The binder covers a largely helical surface near the C-terminus of a glutaredoxin-like protein from Plasmodiidae. Hydrophobic side chains lie there among acidic ones, and a short strand and several loops complete the site. The binder is a nanobody, and both chains are numbered sequentially rather than by an antibody scheme. All structures are predicted, and the outcomes are computed from them rather than measured.

Target sequence: MDFIKVEDQRKYIEGNKGYQLFYLNSSTSKEYGSHIDVLNMMLEDYSSVLKIYVINVVDDNNKYEFQFYAKSQLIKSFVNTNIGSITSFLRKYMQTLSYEQDTEEKNKEKEREKQIIERIQNLLKNNKIILFMKGTKTFPQCKFSNAVIFMLNSMKIKYETYNILEDQDIRAHLKIYSNWPTYPQLYINTELIGGHDIIKSMYDNNELALIIPDDCFEE

Starting nanobody: EVQLVESGGGLVQAGGSLRLSCAASGFDFIILIMYWYRQAPGKEREWVAAIANTGRTKYADSVKGRFTISRDNSKNTVYLQMNSLKPEDTAVYYCNVLFISRQQTLERYWGQGTQVTVSS

Folding the sequences together gives this model.
Amino acid sequence: MDFIKVEDQRKYIEGNKGYQLFYLNSSTSKEYGSHIDVLNMMLEDYSSVLKIYVINVVDDNNKYEFQFYAKSQLIKSFVNTNIGSITSFLRKYMQTLSYEQDTEEKNKEKEREKQIIERIQNLLKNNKIILFMKGTKTFPQCKFSNAVIFMLNSMKIKYETYNILEDQDIRAHLKIYSNWPTYPQLYINTELIGGHDIIKSMYDNNELALIIPDDCFEE
Amino acid sequence: EVQLVESGGGLVQAGGSLRLSCAASGFDFIILIMYWYRQAPGKEREWVAAIANTGRTKYADSVKGRFTISRDNSKNTVYLQMNSLKPEDTAVYYCNVLFISRQQTLERYWGQGTQVTVSS
């Protein structure tokens, strides 16, 4: 993806014959890191047809925007919108285009995506409590994953972890599946509870234990 | 647009029973926990009971054995069955939900309340 100045944006739009997504935000915004992660994943999914640009804006209002262009025409703008809505829009838009030009390569990729989704569903169904995280229980590899492990261990509950750093298919597709762009992600009885901030809020208010199944407490 | 509507309040004699209802609408997201709170005149609002999406329930000590919280997922409604009512149970009863918003934030929403009056 390209990092550009706001005054240069028009130059990149003019004459472009493809698809472009512009992200406008401050690099100091709390969502910035998680949004960049999702944009990198989108680039992996659509790199042959989509160019992604990041515009750093001096922030005095906590506002961010996504702008989607097709062939130099603005198709849709998303202001302060959940990034999962942008990924869903792009998937639907690209899917519509492909119906008229269905190819063997596209059918092969659809089958691969179906298999990944089935793997996600099985992981959720077979594990009453599962945390998708960066690293392992013993060696968490980010501060947010580490913090969630600490909270869950203090509750003396049985839970499973999945190290998404060792599985890029799950790492990329679980964000789309759940409409949640960051890790860690905690699931209970196949339902997404949330990431670090939601888990911490419920933990601090003594509410997290209420949503734990009775048979998941250690003896 | 989120709405919580409490009903079932009223006047009852001590030792009697009431069943409160709270119907939730406009929630496109997971409601994690549904609560009942109450507020007597001149007192702080106090927690009464909770029911989680897992079916796990918790009760304040003052109501254990007398009150039962339950949930009908098909109607997105929480109930409070109140038995063996005492004058001390007189209060406005509020429904509250804990849910995850479209903006991926943990939020609480309060109903308007329903009056319960227990006469001796």

In the starting design, binder residues I33, A52, T54, R56 and K58 gather around target L210 and I211, while I100, Q104 and L106 of CDR3 cover the region of target W180 and I198. Binder R56 and R108 form salt bridges with target D214 and E207, respectively.

## Mutant 1: L32→Y + T54→Q

L32→Y + T54→Q is predicted to be highly damaging relative to the starting design. Originally, L32 in CDR1 rests against target M202, and T54 in CDR2 touches target I211 and hydrogen-bonds to the backbone of L210. The mutant cannot be placed reliably on the target, so its contacts are unknown and neither mutation can be singled out.

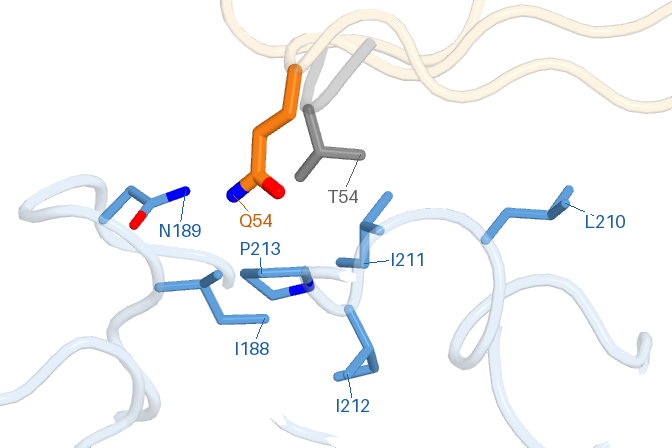
T54→Q overlaid on the earlier pose near target L210 and I211, with the old side chain gray, the new one orange and target residues blue. Here and below, any dashes link polar atoms that lie close in one sampled model; a bond that most other predictions lack is treated as absent in the text.

## Mutant 2: T54→W + R108→L

The prediction for T54→W + R108→L is also highly damaging. Tryptophan replaces the small threonine with a bulky ring, and leucine in CDR3 cannot maintain the salt bridge from R108 to target E207. Either change could matter, but no dependable binding arrangement emerges to distinguish them.

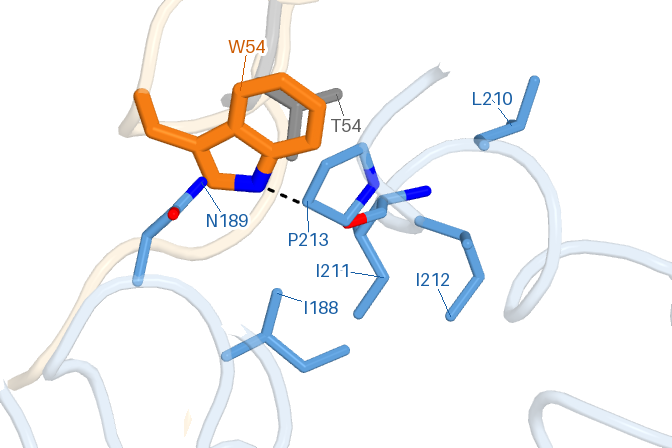
T54→W beside target N189, L210, I211 and P213.

## Mutant 3: R56→W + L106→W

Introducing two tryptophans, R56→W + L106→W, is predicted to be severely damaging. R56 in CDR2 lies along target L210 and F217 while pairing with D214, and L106 in CDR3 meets target I198. The mutant's placement is uncertain, so the lost charge and added bulk remain only plausible causes.

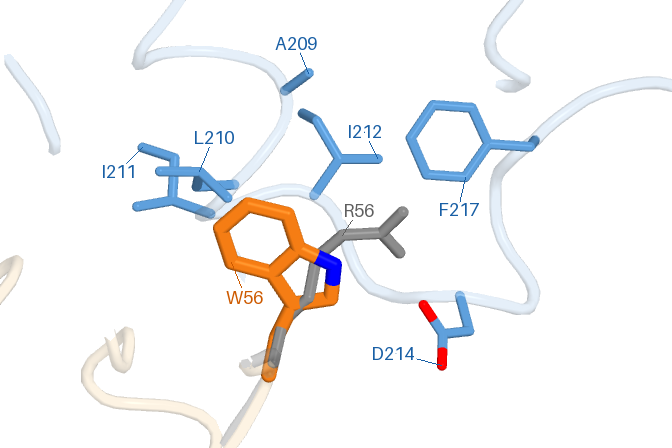
R56→W overlaid on the earlier pose, with target L210, D214 and F217.

## Mutant 4: A52→G + K58→R

The CDR2 pair A52→G + K58→R is predicted to be advantageous. Glycine gives up most of the contact that alanine makes with target L210 and I211. Arginine keeps the lysine's contact with L210 and adds a hydrogen bond to the backbone of target N206. Its longer reach and extra donors may explain the gain, although glycine could also help the loop settle. Both mutations are carried forward in the best design so far.

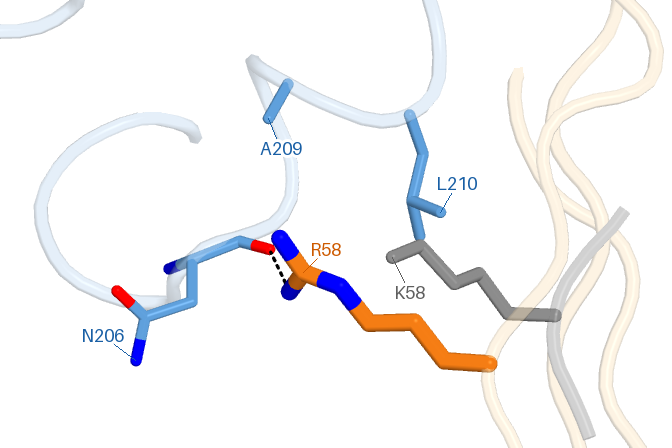
K58→R with target N206, A209 and L210.

## Mutant 5: I100→W + R108→K

Against this new baseline, I100→W + R108→K in CDR3 is predicted to be damaging. I100 touches target I198, whereas tryptophan lies against target strand residues L192 and I193 and hydrogen-bonds to the L192 backbone. Lysine preserves the salt bridge to target E207. The new strand contacts may be a poor exchange for I198, or lysine may be a weaker partner for the glutamate.

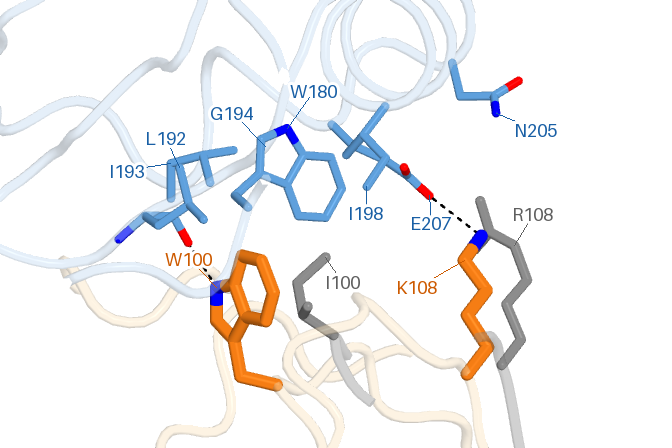
I100→W + R108→K with target L192, I193, I198 and E207.

## Mutant 6: A50→F + T54→D

A50→F + T54→D, both in CDR2, is predicted to be strongly damaging. A50 only grazes target L210, while T54 bonds to the L210 backbone and, in the best design so far, contacts I211, I212 and P213. The mutant yields no reliable model of the complex. Phenylalanine may crowd the interface, and aspartate may be poorly accommodated beside nonpolar side chains.

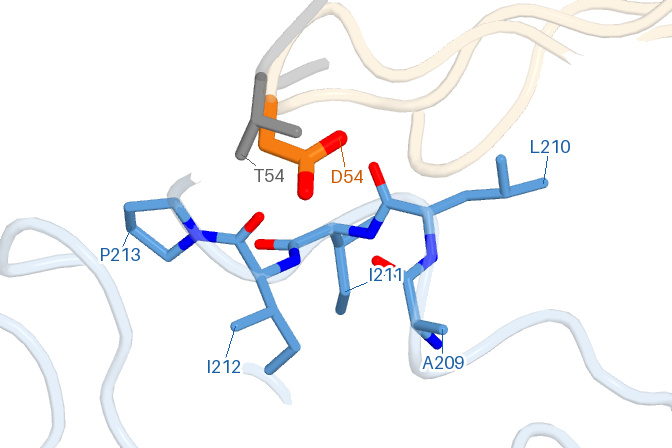
T54→D overlaid on the earlier pose, beside target A209 through P213.

## Mutant 7: A50→L + R58→L

With A50→L + R58→L, the predicted effect is damaging. Both leucines sit against target L210, giving position 50 a fuller contact, but the hydrogen bond from R58 to the target N206 backbone disappears. This is consistent with a useful role for that bond, though the two mutations are not tested separately.

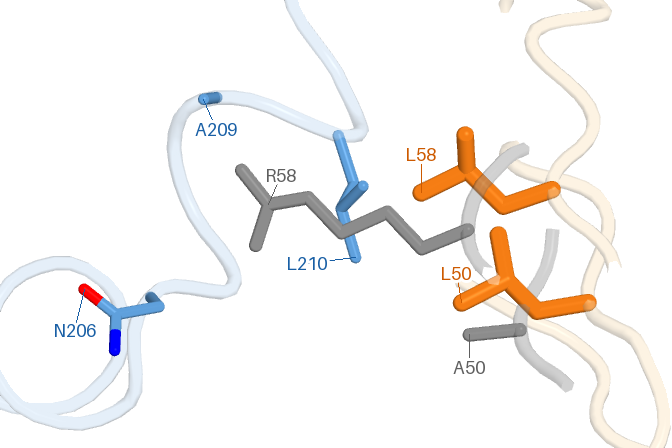
A50→L + R58→L with target N206, A209 and L210.

## Mutant 8: T54→M

The single mutation T54→M is predicted to be advantageous. Threonine's hydrogen bond to the target L210 backbone and its contacts with I211 through P213 give way to a contact between methionine and target N189. That hydrogen bond is therefore dispensable in the model, and a flexible, nonpolar side chain may fit this spot better. The earlier glutamine, tryptophan and aspartate each came with a second mutation, so their own effects remain unknown. M54 joins the best design so far.

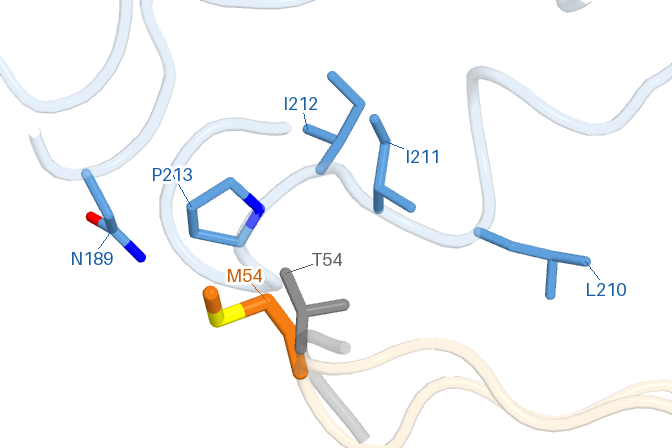
T54→M with target N189 and L210 through P213.

## Mutant 9: N53→I

N53→I in CDR2 is predicted to be tolerated, leaving the design about level with the best so far. Asparagine brushes target L210 and I211, and isoleucine makes firmer contact with I211. The added hydrophobic contact brings no evident benefit, and N53 is retained.

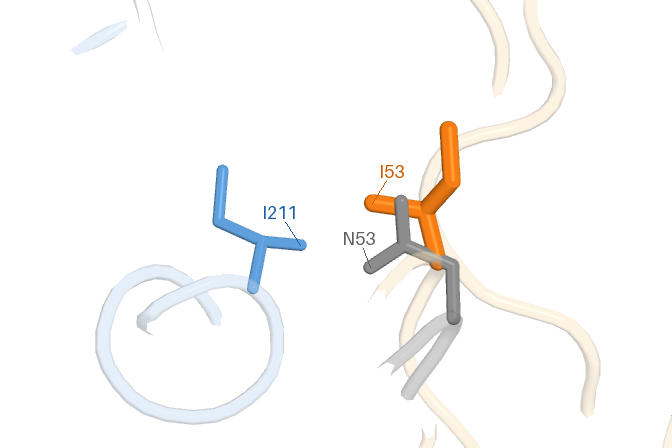
N53→I next to target I211.

## Mutant 10: R56→E + R58→F

Replacing both CDR2 arginines, R56→E + R58→F, is predicted to be highly damaging. Glutamate puts a negative charge where R56 pairs with target D214, and phenylalanine cannot donate the hydrogen bond that R58 gives to target N206. These explanations rest on the old contacts, because the mutant's position on the target is unresolved.

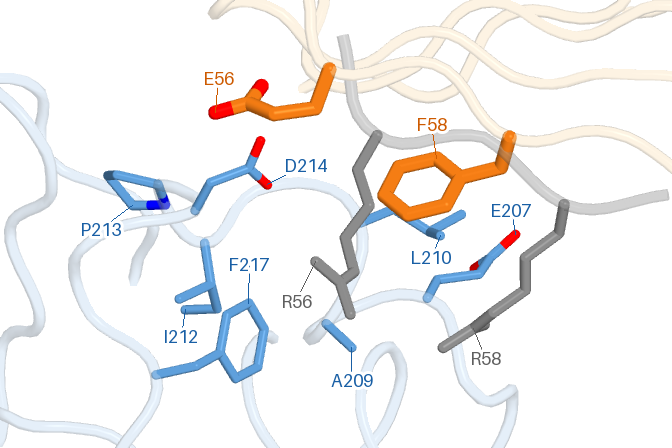
R56→E + R58→F with target E207, L210, D214 and F217.

## Mutant 11: I33→V + R56→K

The conservative pair I33→V + R56→K is predicted to be severely damaging. I33 in CDR1 spans target E207, L210 and I211, but the shorter valine reaches only L210. Lysine keeps the contact with L210 and the salt bridge to D214 while losing target F217. Preserving charge and hydrophobic character is insufficient here, which suggests that exact shape matters at one or both positions.

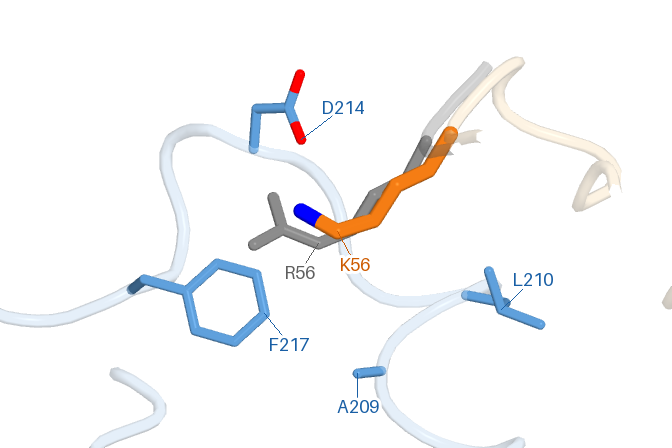
R56→K with target L210, D214 and F217.

## Mutant 12: L98→Y

In CDR3, L98→Y is predicted to be strongly damaging. Leucine sits at the edge of contact with target M202 and E207. Tyrosine presses against M202, and binder L106 loses its own contact with that methionine. The larger ring may displace a useful neighbor, although this exchange does not clearly account for so large an effect.

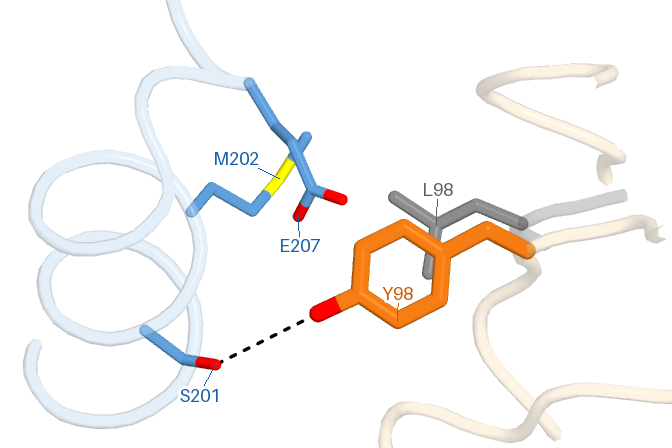
L98→Y with target S201, M202 and E207.

## Mutant 13: R56→H

R56→H on its own is predicted to be highly damaging. Histidine still touches target L210, but it loses F217 and replaces the D214 salt bridge with a hydrogen bond. Contacts also shift elsewhere. Binder L32 moves from target M202 to I211, binder M54 and I100 lose target N189 and I198, and binder R58 and L98 gain packing against target N206 and M202. This mutant isolates the importance of R56, whose charge and reach may help hold the whole nanobody in position.

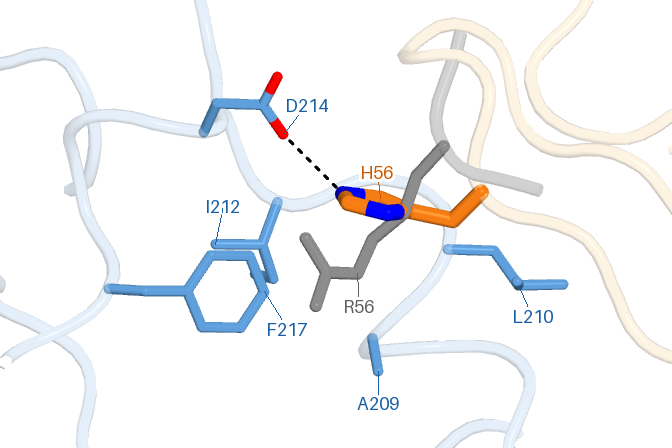
R56→H with target L210, I212, D214 and F217.

## Mutant 14: I30→L + Q104→R

The combination I30→L + Q104→R is predicted to be advantageous. In CDR1, leucine contacts target E191 as isoleucine does. In CDR3, arginine stays against target W180 but hydrogen-bonds to the backbone of S178 instead of N179. Binder L32 also gains a contact with target I211. Arginine often pairs well with an aromatic ring, which offers one explanation, but the benefit cannot be assigned to either mutation alone. Both are carried forward.

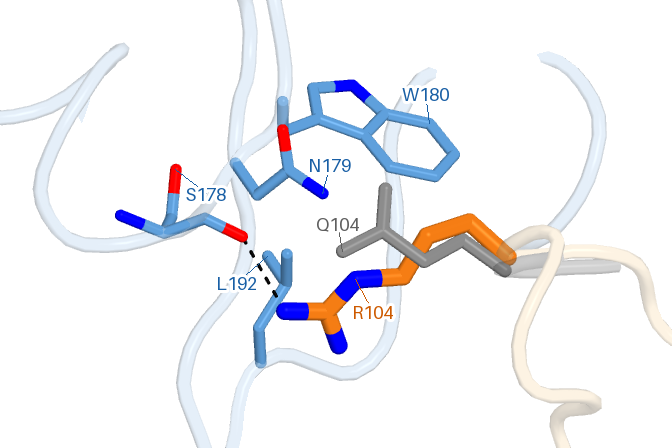
Q104→R with target S178, N179 and W180.

## Mutant 15: M54→H + R56→E

For M54→H + R56→E, the predicted outcome is damaging. In the best design so far, M54 contacts target N189, I212 and P213. Histidine instead touches I188 and N189 and hydrogen-bonds to N189 and the I211 backbone. Glutamate contacts target L210 and P213 and bonds to the D214 backbone, but it loses F217 and the salt bridge and brings a like charge close to D214. Elsewhere, binder L32 loses target I211, and binder R104 switches its bond from target S178 to N179.

Charge repulsion probably contributes to the decline. The effect is milder than that of R56→H alone, perhaps because the new hydrogen bonds partly compensate.

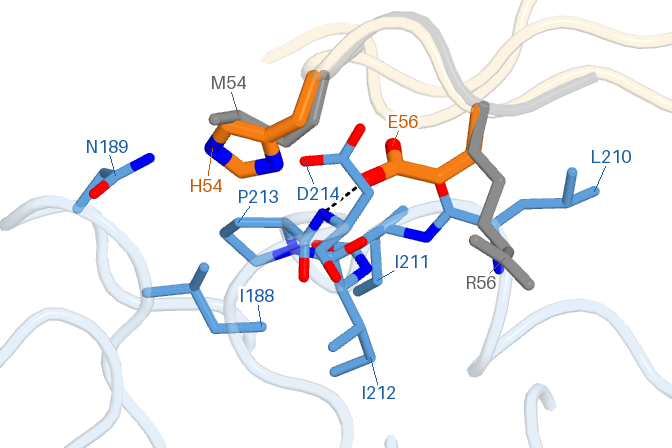
M54→H + R56→E with target N189, I211, P213 and D214.

## The final design and the target's preferences

The best design overall carries I30→L + A52→G + T54→M + K58→R + Q104→R. It is predicted to bind far better than the starting nanobody, and its interface is modelled with confidence.

Final nanobody: EVQLVESGGGLVQAGGSLRLSCAASGFDFLILIMYWYRQAPGKEREWVAAIGNMGRTRYADSVKGRFTISRDNSKNTVYLQMNSLKPEDTAVYYCNVLFISRQRTLERYWGQGTQVTVSS

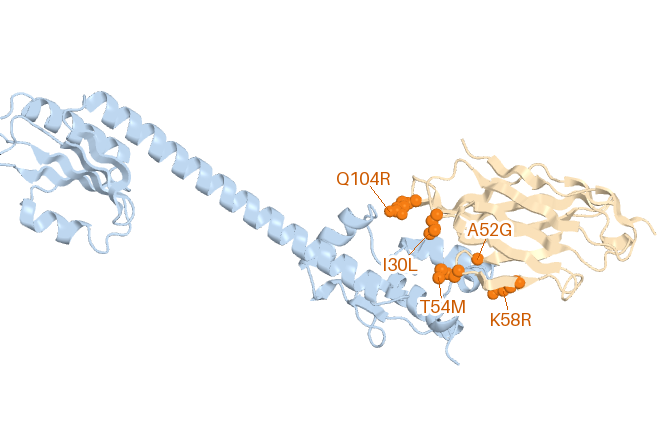
The final complex, with the target pale blue, the binder pale orange and side chains that differ from the start as orange spheres.

The predictions favor a binder that surrounds target L210 and I211 with close packing and places polar contacts around them. The clearest preference is for arginine at binder position 56, where it reaches both target D214 and F217. Flexible, nonpolar methionine is favored at position 54, beside target N189. Paired mutations give less direct support to isoleucine at 33 and to arginines at 58 and 104, which bond to the target backbone while lying against L210 and W180, respectively.

In the final model, the binder's aliphatic L32, I100 and L106 cover target M202 and I198, its Y35 and R108 engage target E207, and its L30 meets target E191. The predictions argue against replacing R56, including with an acid that faces D214, and against crowding position 98. They also discourage large aromatic additions, since every mutant that introduces tryptophan, tyrosine or phenylalanine fares worse, although only L98→Y tests such a change alone.